# Swapping nanobody side chains against a response regulator

The surface that this nanobody covered on its target, a response regulator, ran from a hydrophobic strand across the neighbouring C-terminal helix, where nonpolar side chains lay between acidic ones. All structures and outcomes here were computed, by comparing predicted interfaces, and none was measured.

Target: MTRVMIVDDSEESRLLLKDFLLAHNHDVVGEASDGIEAIEKYYSIKPELIFLDLVMPNLDGLSVLKKIRSQDHSSKIIVITGNDDQNIFNECTKLGVLAFLIKPFNLNDVLDIIYFSNEITLMK

Starting nanobody: QLQLVESGGGLVQAGGSMRLSCAASRNIDKFIVGWHRQAPGKQRELVAKIYKLMESDADSVKGRFTISRDNTKNTVYLQMNSLKVEDTAVYYCAAEVYRTIEEYWGQGTQVTVSS

Structure prediction before any mutation:
């Protein structure tokens, strides 16, 4: 069971992912709909794994990622995005994200990412 | 329907470095890609694997080998440093889809480490 936070401004997208994760025995310990809320909840909840949409109101996901990485290099971050901008991918990769999920994505890929991310932790 | 072609093998002196490439015939984003090796008289062993941006290496090569990928070229690399004679083997690239039995193998490339 992995403690997951979902950051996405689309309520429909958050609910779909949340219901899927709960059905597969993962704990959705937090949700945020904008970047400012995401940073506040990140510090209070300290999730193990974060699904982070880059496009959000108030403070975008890249800014959230940078803020988190300024203080924490160990949290597992998966980026969700609707586009394939190589400059954004390169920047996120330098900030240590584990994977990109390009919308629309297969929800089974979410399970594979979680299982593999936990397997790597155990191996090292 | 996935073809994998290994390249970059050959002869290298102990202590040296070598980079292997595994070129895929199409996008491999959904695949777990691994490098395996088989020395004469031994069982094939996993050396390193990569999925998305997550990678690991086996204890037998710990810290000496690095797996990486180039998303724009559908290619996975194995950087081998501080090579030892016991690293001599045929190196194979393999790709699989997690939660299926779908598995693909290249034909292999020989790496020979001389003293």
């Amino acid at each position: 069971m992995t403690r997951v936070m979902i950051v996405d401004d689309s309520e429909e997208s958050r609910l779909l992912l949340k219901d899927f994760l709960l059905a597969h025995n993962h704990d959705v310990v937090g949700e945020a709909s904008d970047g400012i809320e995401a940073i506040e909840k990140y510090y209070s909840i300290k999730p193990e794994l974060i699904f982070l949409d880059l496009v959000m109101p108030n403070l975008d996901g890249l800014s959230v990622l940078k803020k988190i990485r300024s203080q924490d290099h160990s949290s597992k971050i998966i980026v969700i995005t609707g586009n394939d901008d190589q400059n954004i991918f390169n920047e996120c990769t330098k900030l240590g994200v584990l994977a990109f999920l390009i919308k629309p994505f297969n929800l089974n890929d979410v399970l594979d990412i979680i299982y593999f991310s936990n397997e790597i932790t155990l191996m090292k | 329907q996935l073809q994998l072609v290994e390249s970059g093998g050959g002869l290298v002196q102990a202590g040296g470095s070598m980079r292997l490439s595994c070129a895929a015939s199409r996008n491999i984003d959904k695949f777990i890609v691994g490098w395996h090796r088989q020395a004469p008289g031994k069982q094939r062993e996993l050396v390193a694997k990569i999925y998305k941006l997550m990678e690991s290496d086996a204890d037998s090569v710990k810290g000496r080998f690095t797996i990486s990928r180039d998303n724009t070229k559908n290619t996975v690399y194995l950087q081998m440093n501080s090579l030892k004679v016991e690293d001599t083997a045929v190196y194979y690239c393999a790709a699989e889809v997690y939660r299926t039995i779908e598995e693909y193998w290249g034909q292999g490339t020989q790496v020979t480490v001389s003293s």

Numbering is sequential along each chain, with no antibody scheme. Each trial was made from the baseline, meaning the best design up to that point.

## Trial 1: I50L and Y51A

In the binder's CDR2, Ile50 only grazed target Phe116, while Tyr51 lay against target Asp112, Ile113 and Phe116. The I50L/Y51A variant's predicted affinity decreased. It could not be placed reliably on the target. Losing the tyrosine ring probably left a gap over the helix, though I50L may have contributed.

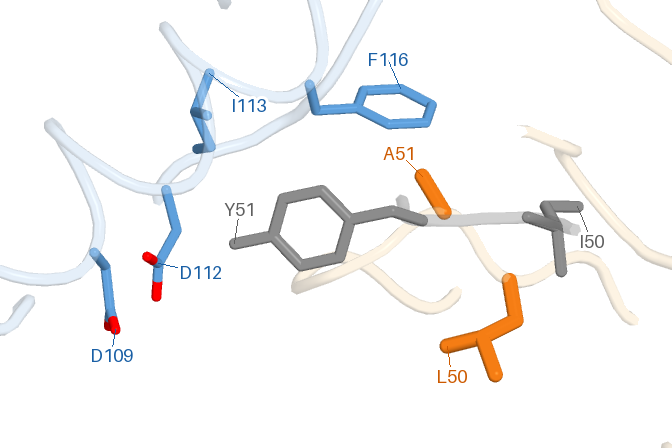
Y51A and I50L near target Asp112, Ile113 and Phe116, with old side chains gray, new ones orange and target residues blue. Each close-up shows one of several predicted models, with close polar atoms joined by dashes; a bond that most other predictions lack is treated as absent in the text.

## Trial 2: K49L and S56V

CDR2's Lys49 touched target Phe116 and formed a salt bridge with Glu119, while binder Ser56 had no lasting partner. K49L with S56V was predicted to make the binder neither tighter nor looser than the baseline. Leu49 still met target Phe116, and Val56 reached target Ile120 and Met123. The added hydrophobic contact may have offset the lost salt bridge. Neither swap was kept.

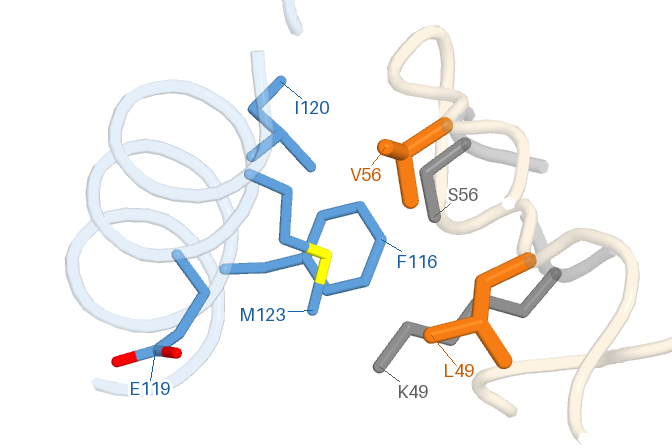
K49L and S56V beside target Phe116, Glu119, Ile120 and Met123.

## Trial 3: K52V and D57Y

In CDR2, Lys52 rested on target Ala99, and Asp57 made no consistent contact. The binder bearing K52V and D57Y underperformed the baseline in the prediction. No dependable binding mode emerged, so contacts could not show which swap was responsible.

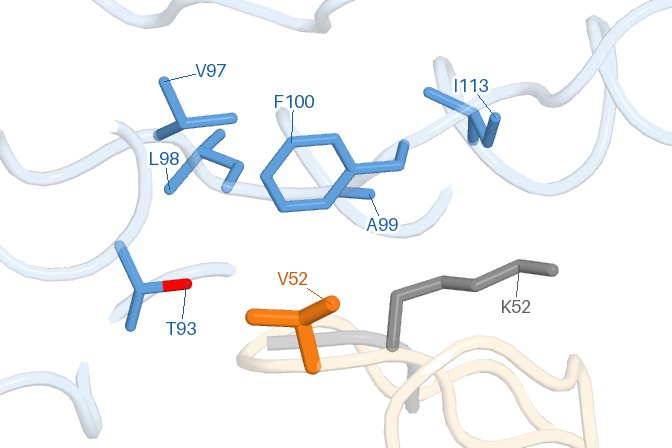
K52V near target Leu98, Ala99 and Phe100.

## Trial 4: I50P and R99L

Binder Ile50 skimmed target Phe116. CDR3's Arg99 formed a salt bridge with target Asp112 and hydrogen-bonded to the backbone of target Asn108. The I50P/R99L variant was computed to perform worse than the baseline. Its placement was uncertain. Proline could have distorted the CDR2 backbone, and leucine could not replace arginine's polar bonds.

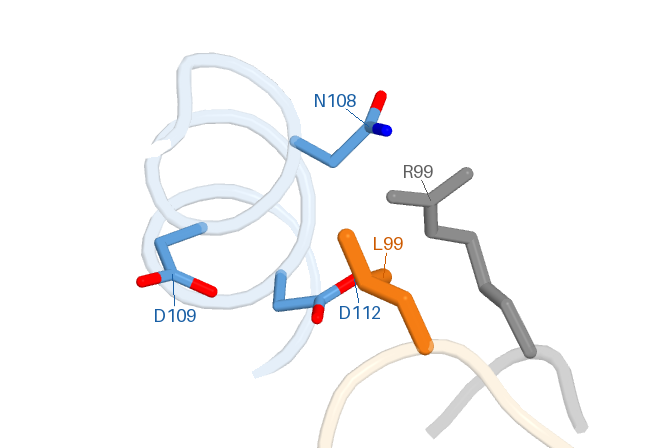
R99L, overlaid on the baseline pose, near target Asn108 and Asp112.

## Trial 5: K49N and K52T

Binder Lys49 met target Phe116 and Glu119, and binder Lys52 met target Ala99. With K49N and K52T introduced, what we saw was looser predicted binding. The complex had no convincing arrangement. Both replacements were shorter and uncharged, so lost reach or charge might have mattered.

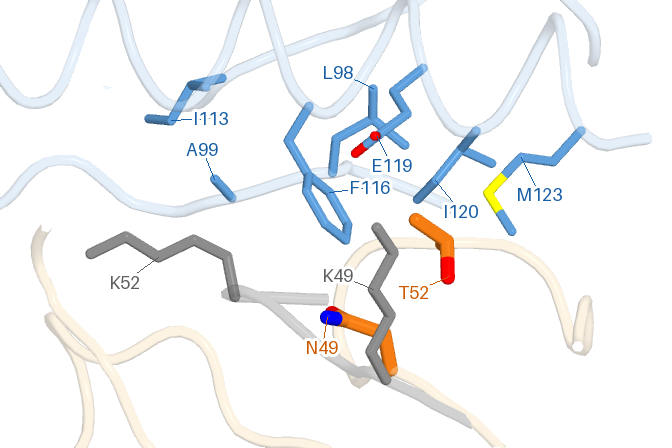
K49N and K52T, overlaid on the baseline pose, near target Ala99, Phe116 and Glu119.

## Trial 6: Y51F and K52V

Binder Tyr51 covered target Asp112, Ile113 and Phe116, while its neighbour Lys52 touched target Ala99. I'd call Y51F with K52V a predicted loser for binding. It gave no trustworthy complex. K52V had now appeared in two setbacks, but never alone, so the missing tyrosine hydroxyl also remained a suspect.

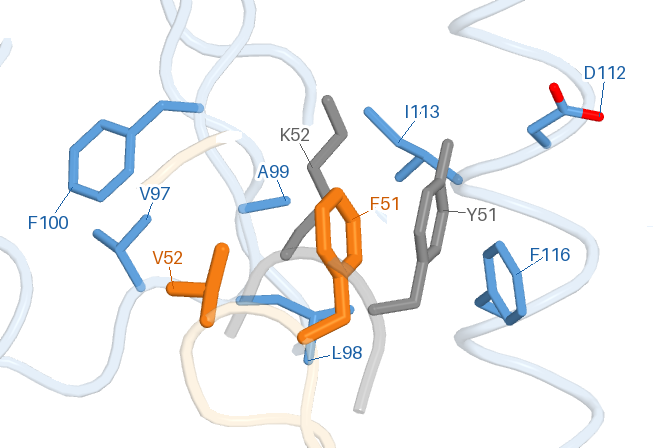
Y51F and K52V beside target Ala99, Asp112, Ile113 and Phe116.

## Trial 7: K52W and L53N

Binder Lys52 touched target Ala99. Binder Leu53 lay against target Thr93, Leu98 and Phe100, its backbone hydrogen-bonded to that of Leu98. The K52W/L53N variant's predicted affinity increased.

Trp52 covered target Ala99 and Phe100. Asn53 kept the backbone pairing and added hydrogen bonds to target Thr93 and the backbone of target Val97. The pair plausibly divided the work, with the indole covering the hydrophobic strand and the amide satisfying nearby polar groups. Both swaps entered the baseline.

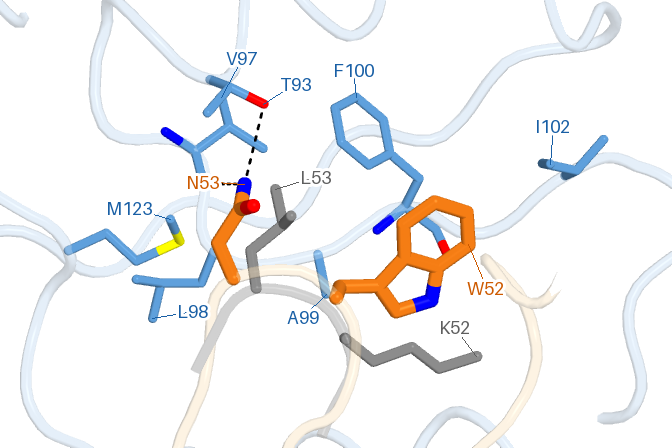
K52W and L53N with target Thr93, Val97, Leu98, Ala99 and Phe100.

## Trial 8: S56F

CDR2's Ser56 now brushed target Phe116. S56F was predicted to leave the binder about as tight as the baseline. Phe56 leaned on target Met123, apparently too peripheral a contact to reward a large ring. Serine stayed.

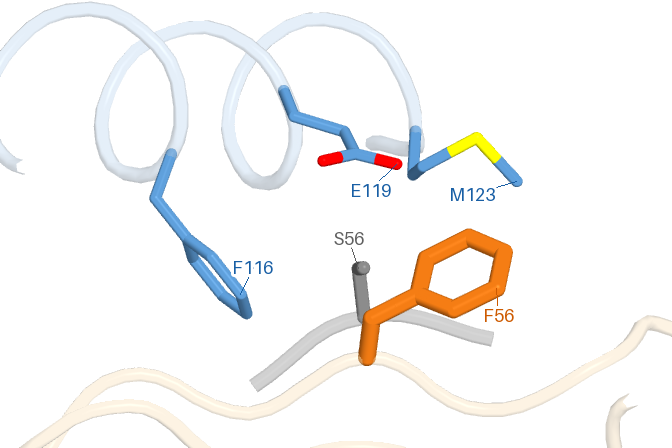
S56F near target Phe116, Glu119 and Met123.

## Trial 9: N53D and E55S

Binder Asn53 hydrogen-bonded to target Thr93, Val97 and Leu98, while binder Glu55 only skirted target Phe116, Ile120 and Thr121. The binder bearing N53D and E55S fell far short of the baseline in the prediction. It found no reliable position. Aspartate lacks the amide's hydrogen-bond donor and might have put negative charge near a backbone carbonyl, although E55S could share the blame.

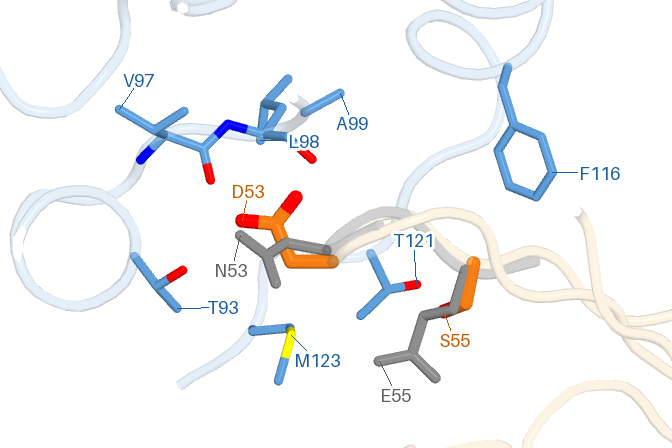
N53D and E55S, overlaid on the baseline pose, near target Thr93, Val97 and Phe116.

## Trial 10: M54L and Y98F

CDR2's Met54 nestled among target Leu98, Ile113, Phe116, Ser117 and Ile120, while CDR3's Tyr98 scarcely reached target Asp112. The M54L/Y98F variant was computed to perform far worse than the baseline. No clear binding mode remained. I suspect branched leucine fitted poorly where flexible methionine had lain between strand and helix, but that swap was not isolated.

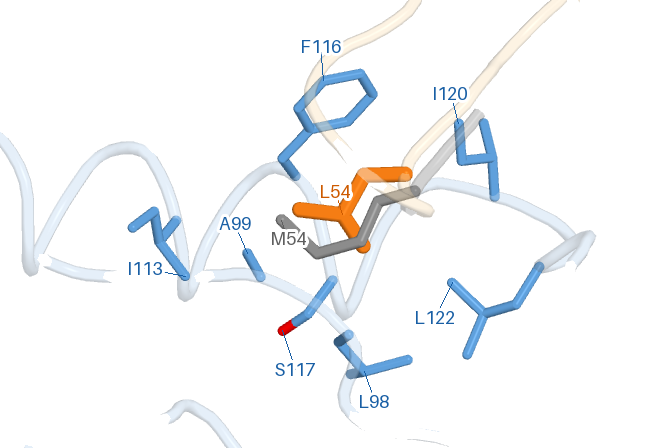
M54L among target Leu98, Ile113, Phe116, Ser117 and Ile120.

## Trial 11: S56A and V97R

Binder Ser56 lightly touched target Phe116, and the binder's Val97, in CDR3, had no regular partner. With S56A and V97R introduced, what we saw was much tighter predicted binding.

Ala56 sat against target Phe116 and Met123, and Arg97 formed a salt bridge with target Asp109. Binder Ile32 also reached target Asp112, while binder Tyr98 hydrogen-bonded to target Asn106 and touched Asn108. A methyl group on nonpolar surface and a positive charge near the aspartates could both have helped. The pair was carried forward.

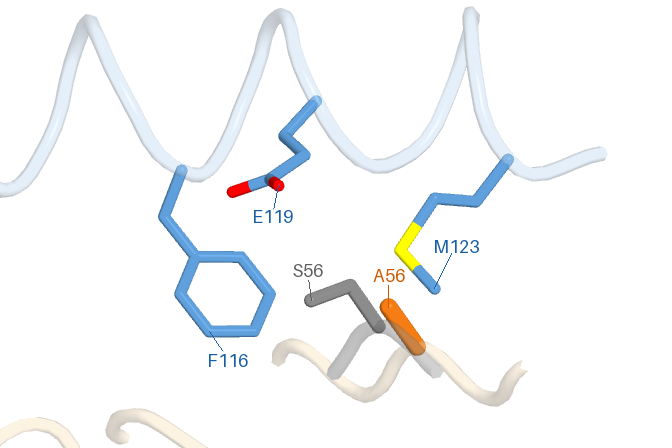
S56A beside target Phe116, Glu119 and Met123.

## Trial 12: R97Y

Binder Arg97 was paired with target Asp109. I'd call R97Y a heavy loser for predicted binding. Tyr97 hydrogen-bonded to the same aspartate, but binder Ile32 and Tyr51 lost target Asp112, even as binder Trp52 gained target Phe89 and Ile102. This single swap suggested that a neutral hydrogen bond was a poor substitute for positive charge near the acidic patch.

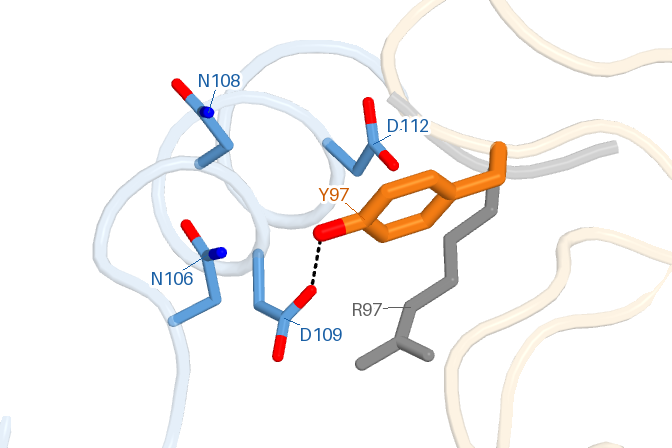
R97Y near target Asn106, Asp109 and Asp112.

## Trial 13: W52A and Y98F

Binder Trp52 covered target Ala99 and Phe100. Binder Tyr98 touched target Asn108 and hydrogen-bonded to Asn106 and, through its own backbone, Asp112. The W52A/Y98F variant's predicted affinity decreased.

Ala52 reached only target Ala99, Phe98 lay on target Asp112, Tyr115 and Phe116, and binder Arg97 lost its salt bridge. Removing either the indole or the hydroxyl could have caused the decline.

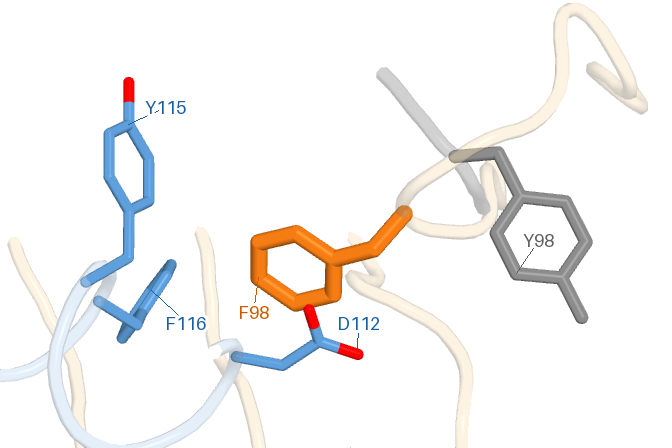
Y98F near target Asp112, Tyr115 and Phe116, with the old binder overlaid on the new pose.

## Trial 14: N53H and A58L

In CDR2, Asn53 bonded to target Thr93, Val97 and Leu98, while Ala58 had no stable contact. N53H with A58L was predicted to make a much looser binder than the baseline. His53 kept the bonds to target Thr93 and Leu98 but lost the one to the Val97 backbone, and Leu58 found no partner. The ring may have been unable to match the amide's geometry, though an indirect effect of A58L was possible.

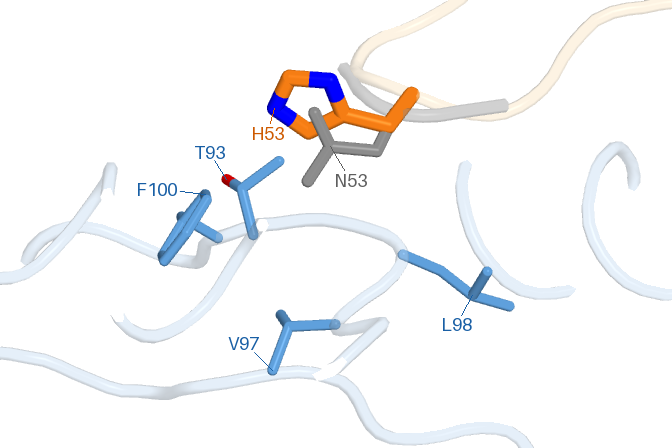
N53H beside target Thr93, Val97 and Leu98.

## Trial 15: I32N and A58V

CDR1's Ile32 rested against target Asp112 and Phe116, while binder Ala58 still lacked a partner. The binder bearing I32N and A58V badly underperformed the baseline in the prediction. Its orientation was unresolved. A polar amide probably suited the target's phenyl ring poorly, but this was also another setback involving a larger residue at binder position 58.

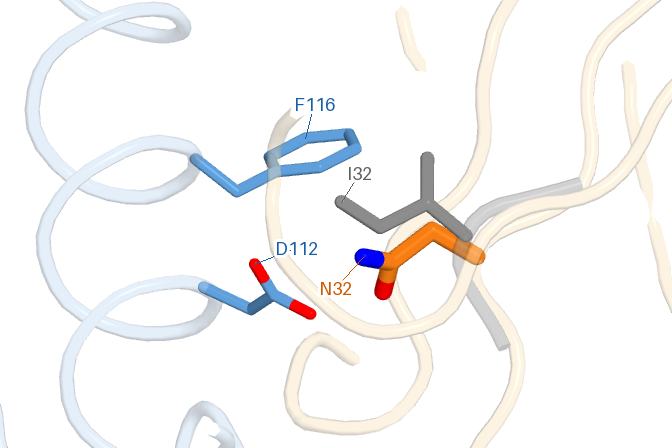
I32N, overlaid on the baseline pose, near target Asp112 and Phe116.

## Trial 16: N53Q and R99S

Binder Asn53 held target Thr93, Val97 and Leu98. Binder Arg99 now touched target Tyr115 and bonded through its backbone to target Asp112. The N53Q/R99S variant was computed to perform worse than the baseline.

Gln53 kept the backbone pairing but lost the hydrogen bonds to target Thr93 and Val97. Ser99 touched target Asn108 and Leu111 and added a hydrogen bond to Asp112. Glutamine was perhaps too long for its site, and removing a positive charge may also have hurt.

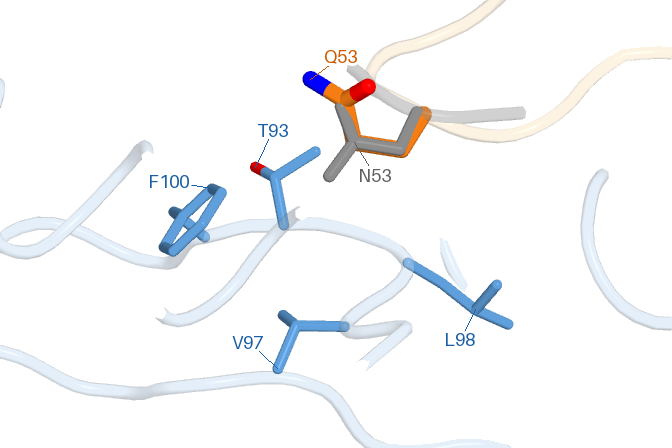
N53Q beside target Thr93, Val97 and Leu98.

## Trial 17: E96R

CDR3's Glu96 made no sustained contact with the target. With E96R introduced, what we saw was tighter predicted binding.

Arg96 made no sustained contact either. Binder Met54 regained target Ile113, and binder Tyr98 settled on target Asp112 and Tyr115 while losing its bond to Asn106. Binder Arg97 lost its salt bridge, and binder Ile32 left target Asp112. These mixed changes did not explain the gain. My inference is that reversing the charge suited the acidic helix from a distance. E96R joined the baseline.

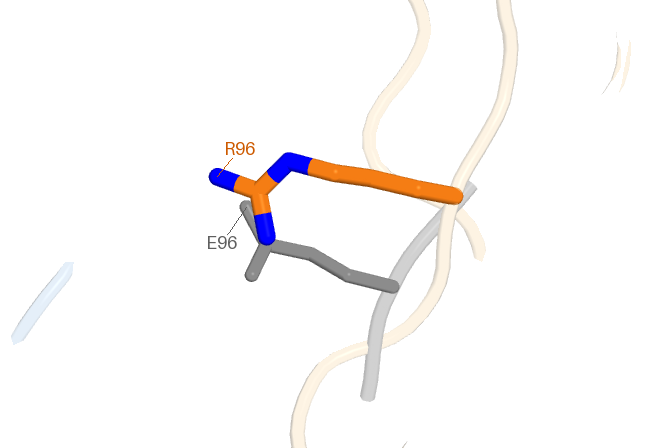
E96R, with no target residue close enough to be drawn.

## Trial 18: M54N and A56V

Binder Met54 lay among target Leu98, Ile113, Phe116, Ser117 and Ile120, and binder Ala56 touched target Ile120 and Met123. I'd call M54N with A56V a major loser for predicted binding. No credible complex was found. Valine at 56 had been tolerated alongside K49L, so a short polar residue in methionine's hydrophobic site seemed the likelier cause.

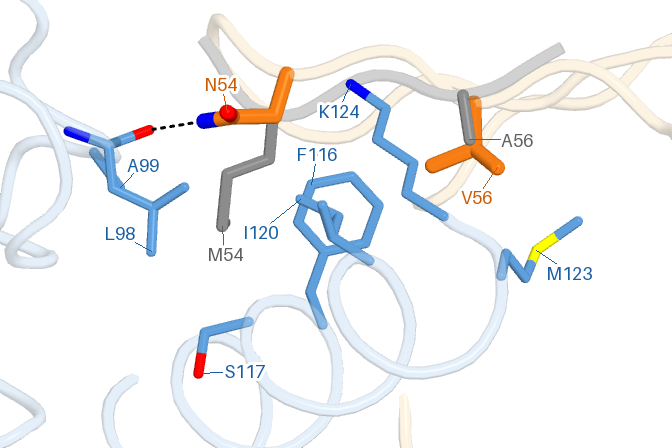
M54N and A56V near target Leu98, Phe116, Ile120 and Met123.

## Trial 19: W52V

Binder Trp52 lay across target Ala99 and Phe100. The W52V variant's predicted affinity decreased sharply. The binder shifted, bringing Val52 against target Phe89, Thr93, Leu98, Ala99 and Phe100. Meanwhile binder Asn53 lost target Thr93, and binder Tyr51 lost target Asp112. The bulky indole had probably kept CDR2 aligned, which valine's wider contacts could not make up for.

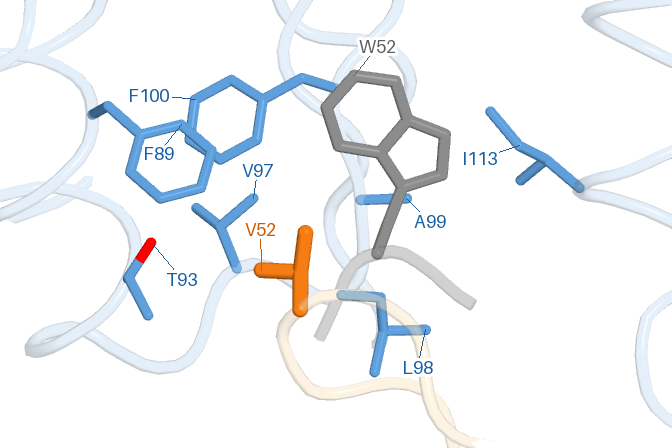
W52V among target Phe89, Thr93, Leu98, Ala99 and Phe100.

## The design with K52W, L53N, S56A, E96R and V97R

The best design came from trial 17. It was predicted to bind far better than the start, and its interface was modelled with confidence.

Final nanobody: QLQLVESGGGLVQAGGSMRLSCAASRNIDKFIVGWHRQAPGKQRELVAKIYWNMEADADSVKGRFTISRDNTKNTVYLQMNSLKVEDTAVYYCAARRYRTIEEYWGQGTQVTVSS

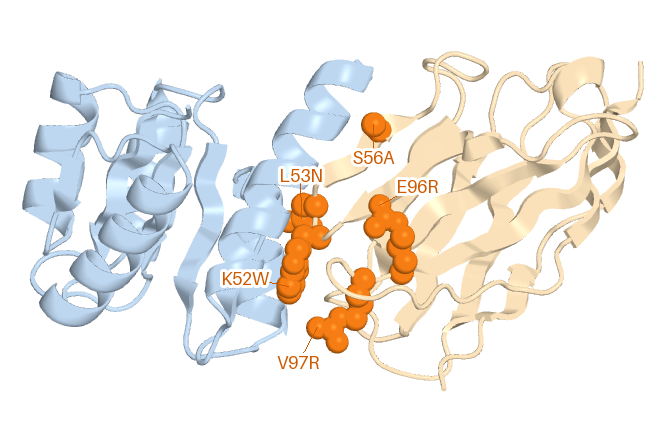
The final complex, with the target pale blue, the binder pale orange and the swapped side chains as orange spheres.

## What this target wants from a binder

The predictions favored an interface carried by CDR2. Against the target's strand, they preferred a large aromatic at binder position 52 and asparagine at 53, whose amide suited target Thr93 and the Val97 backbone. Against the helix, they favored keeping binder Ile32, Tyr51 and Met54 around target Phe116, with a small Ala56 near target Met123. Most of these preferences came from paired swaps, so Trp52 had the cleanest support.

In CDR3, the predictions favored arginine at 96 and 97, plausibly to complement target Asp109 and Asp112, even without a persistent salt bridge. The final salt bridges ran from binder Lys30, Lys49 and Arg99 to target Asp109, Glu119 and Asp112, respectively.

The clearest changes to avoid were shrinking binder Trp52 and neutralizing Arg97. Variants that replaced binder Ile32, Tyr51, Asn53 or Met54 also fared worse in the predictions, and extra bulk at position 56 brought no gain.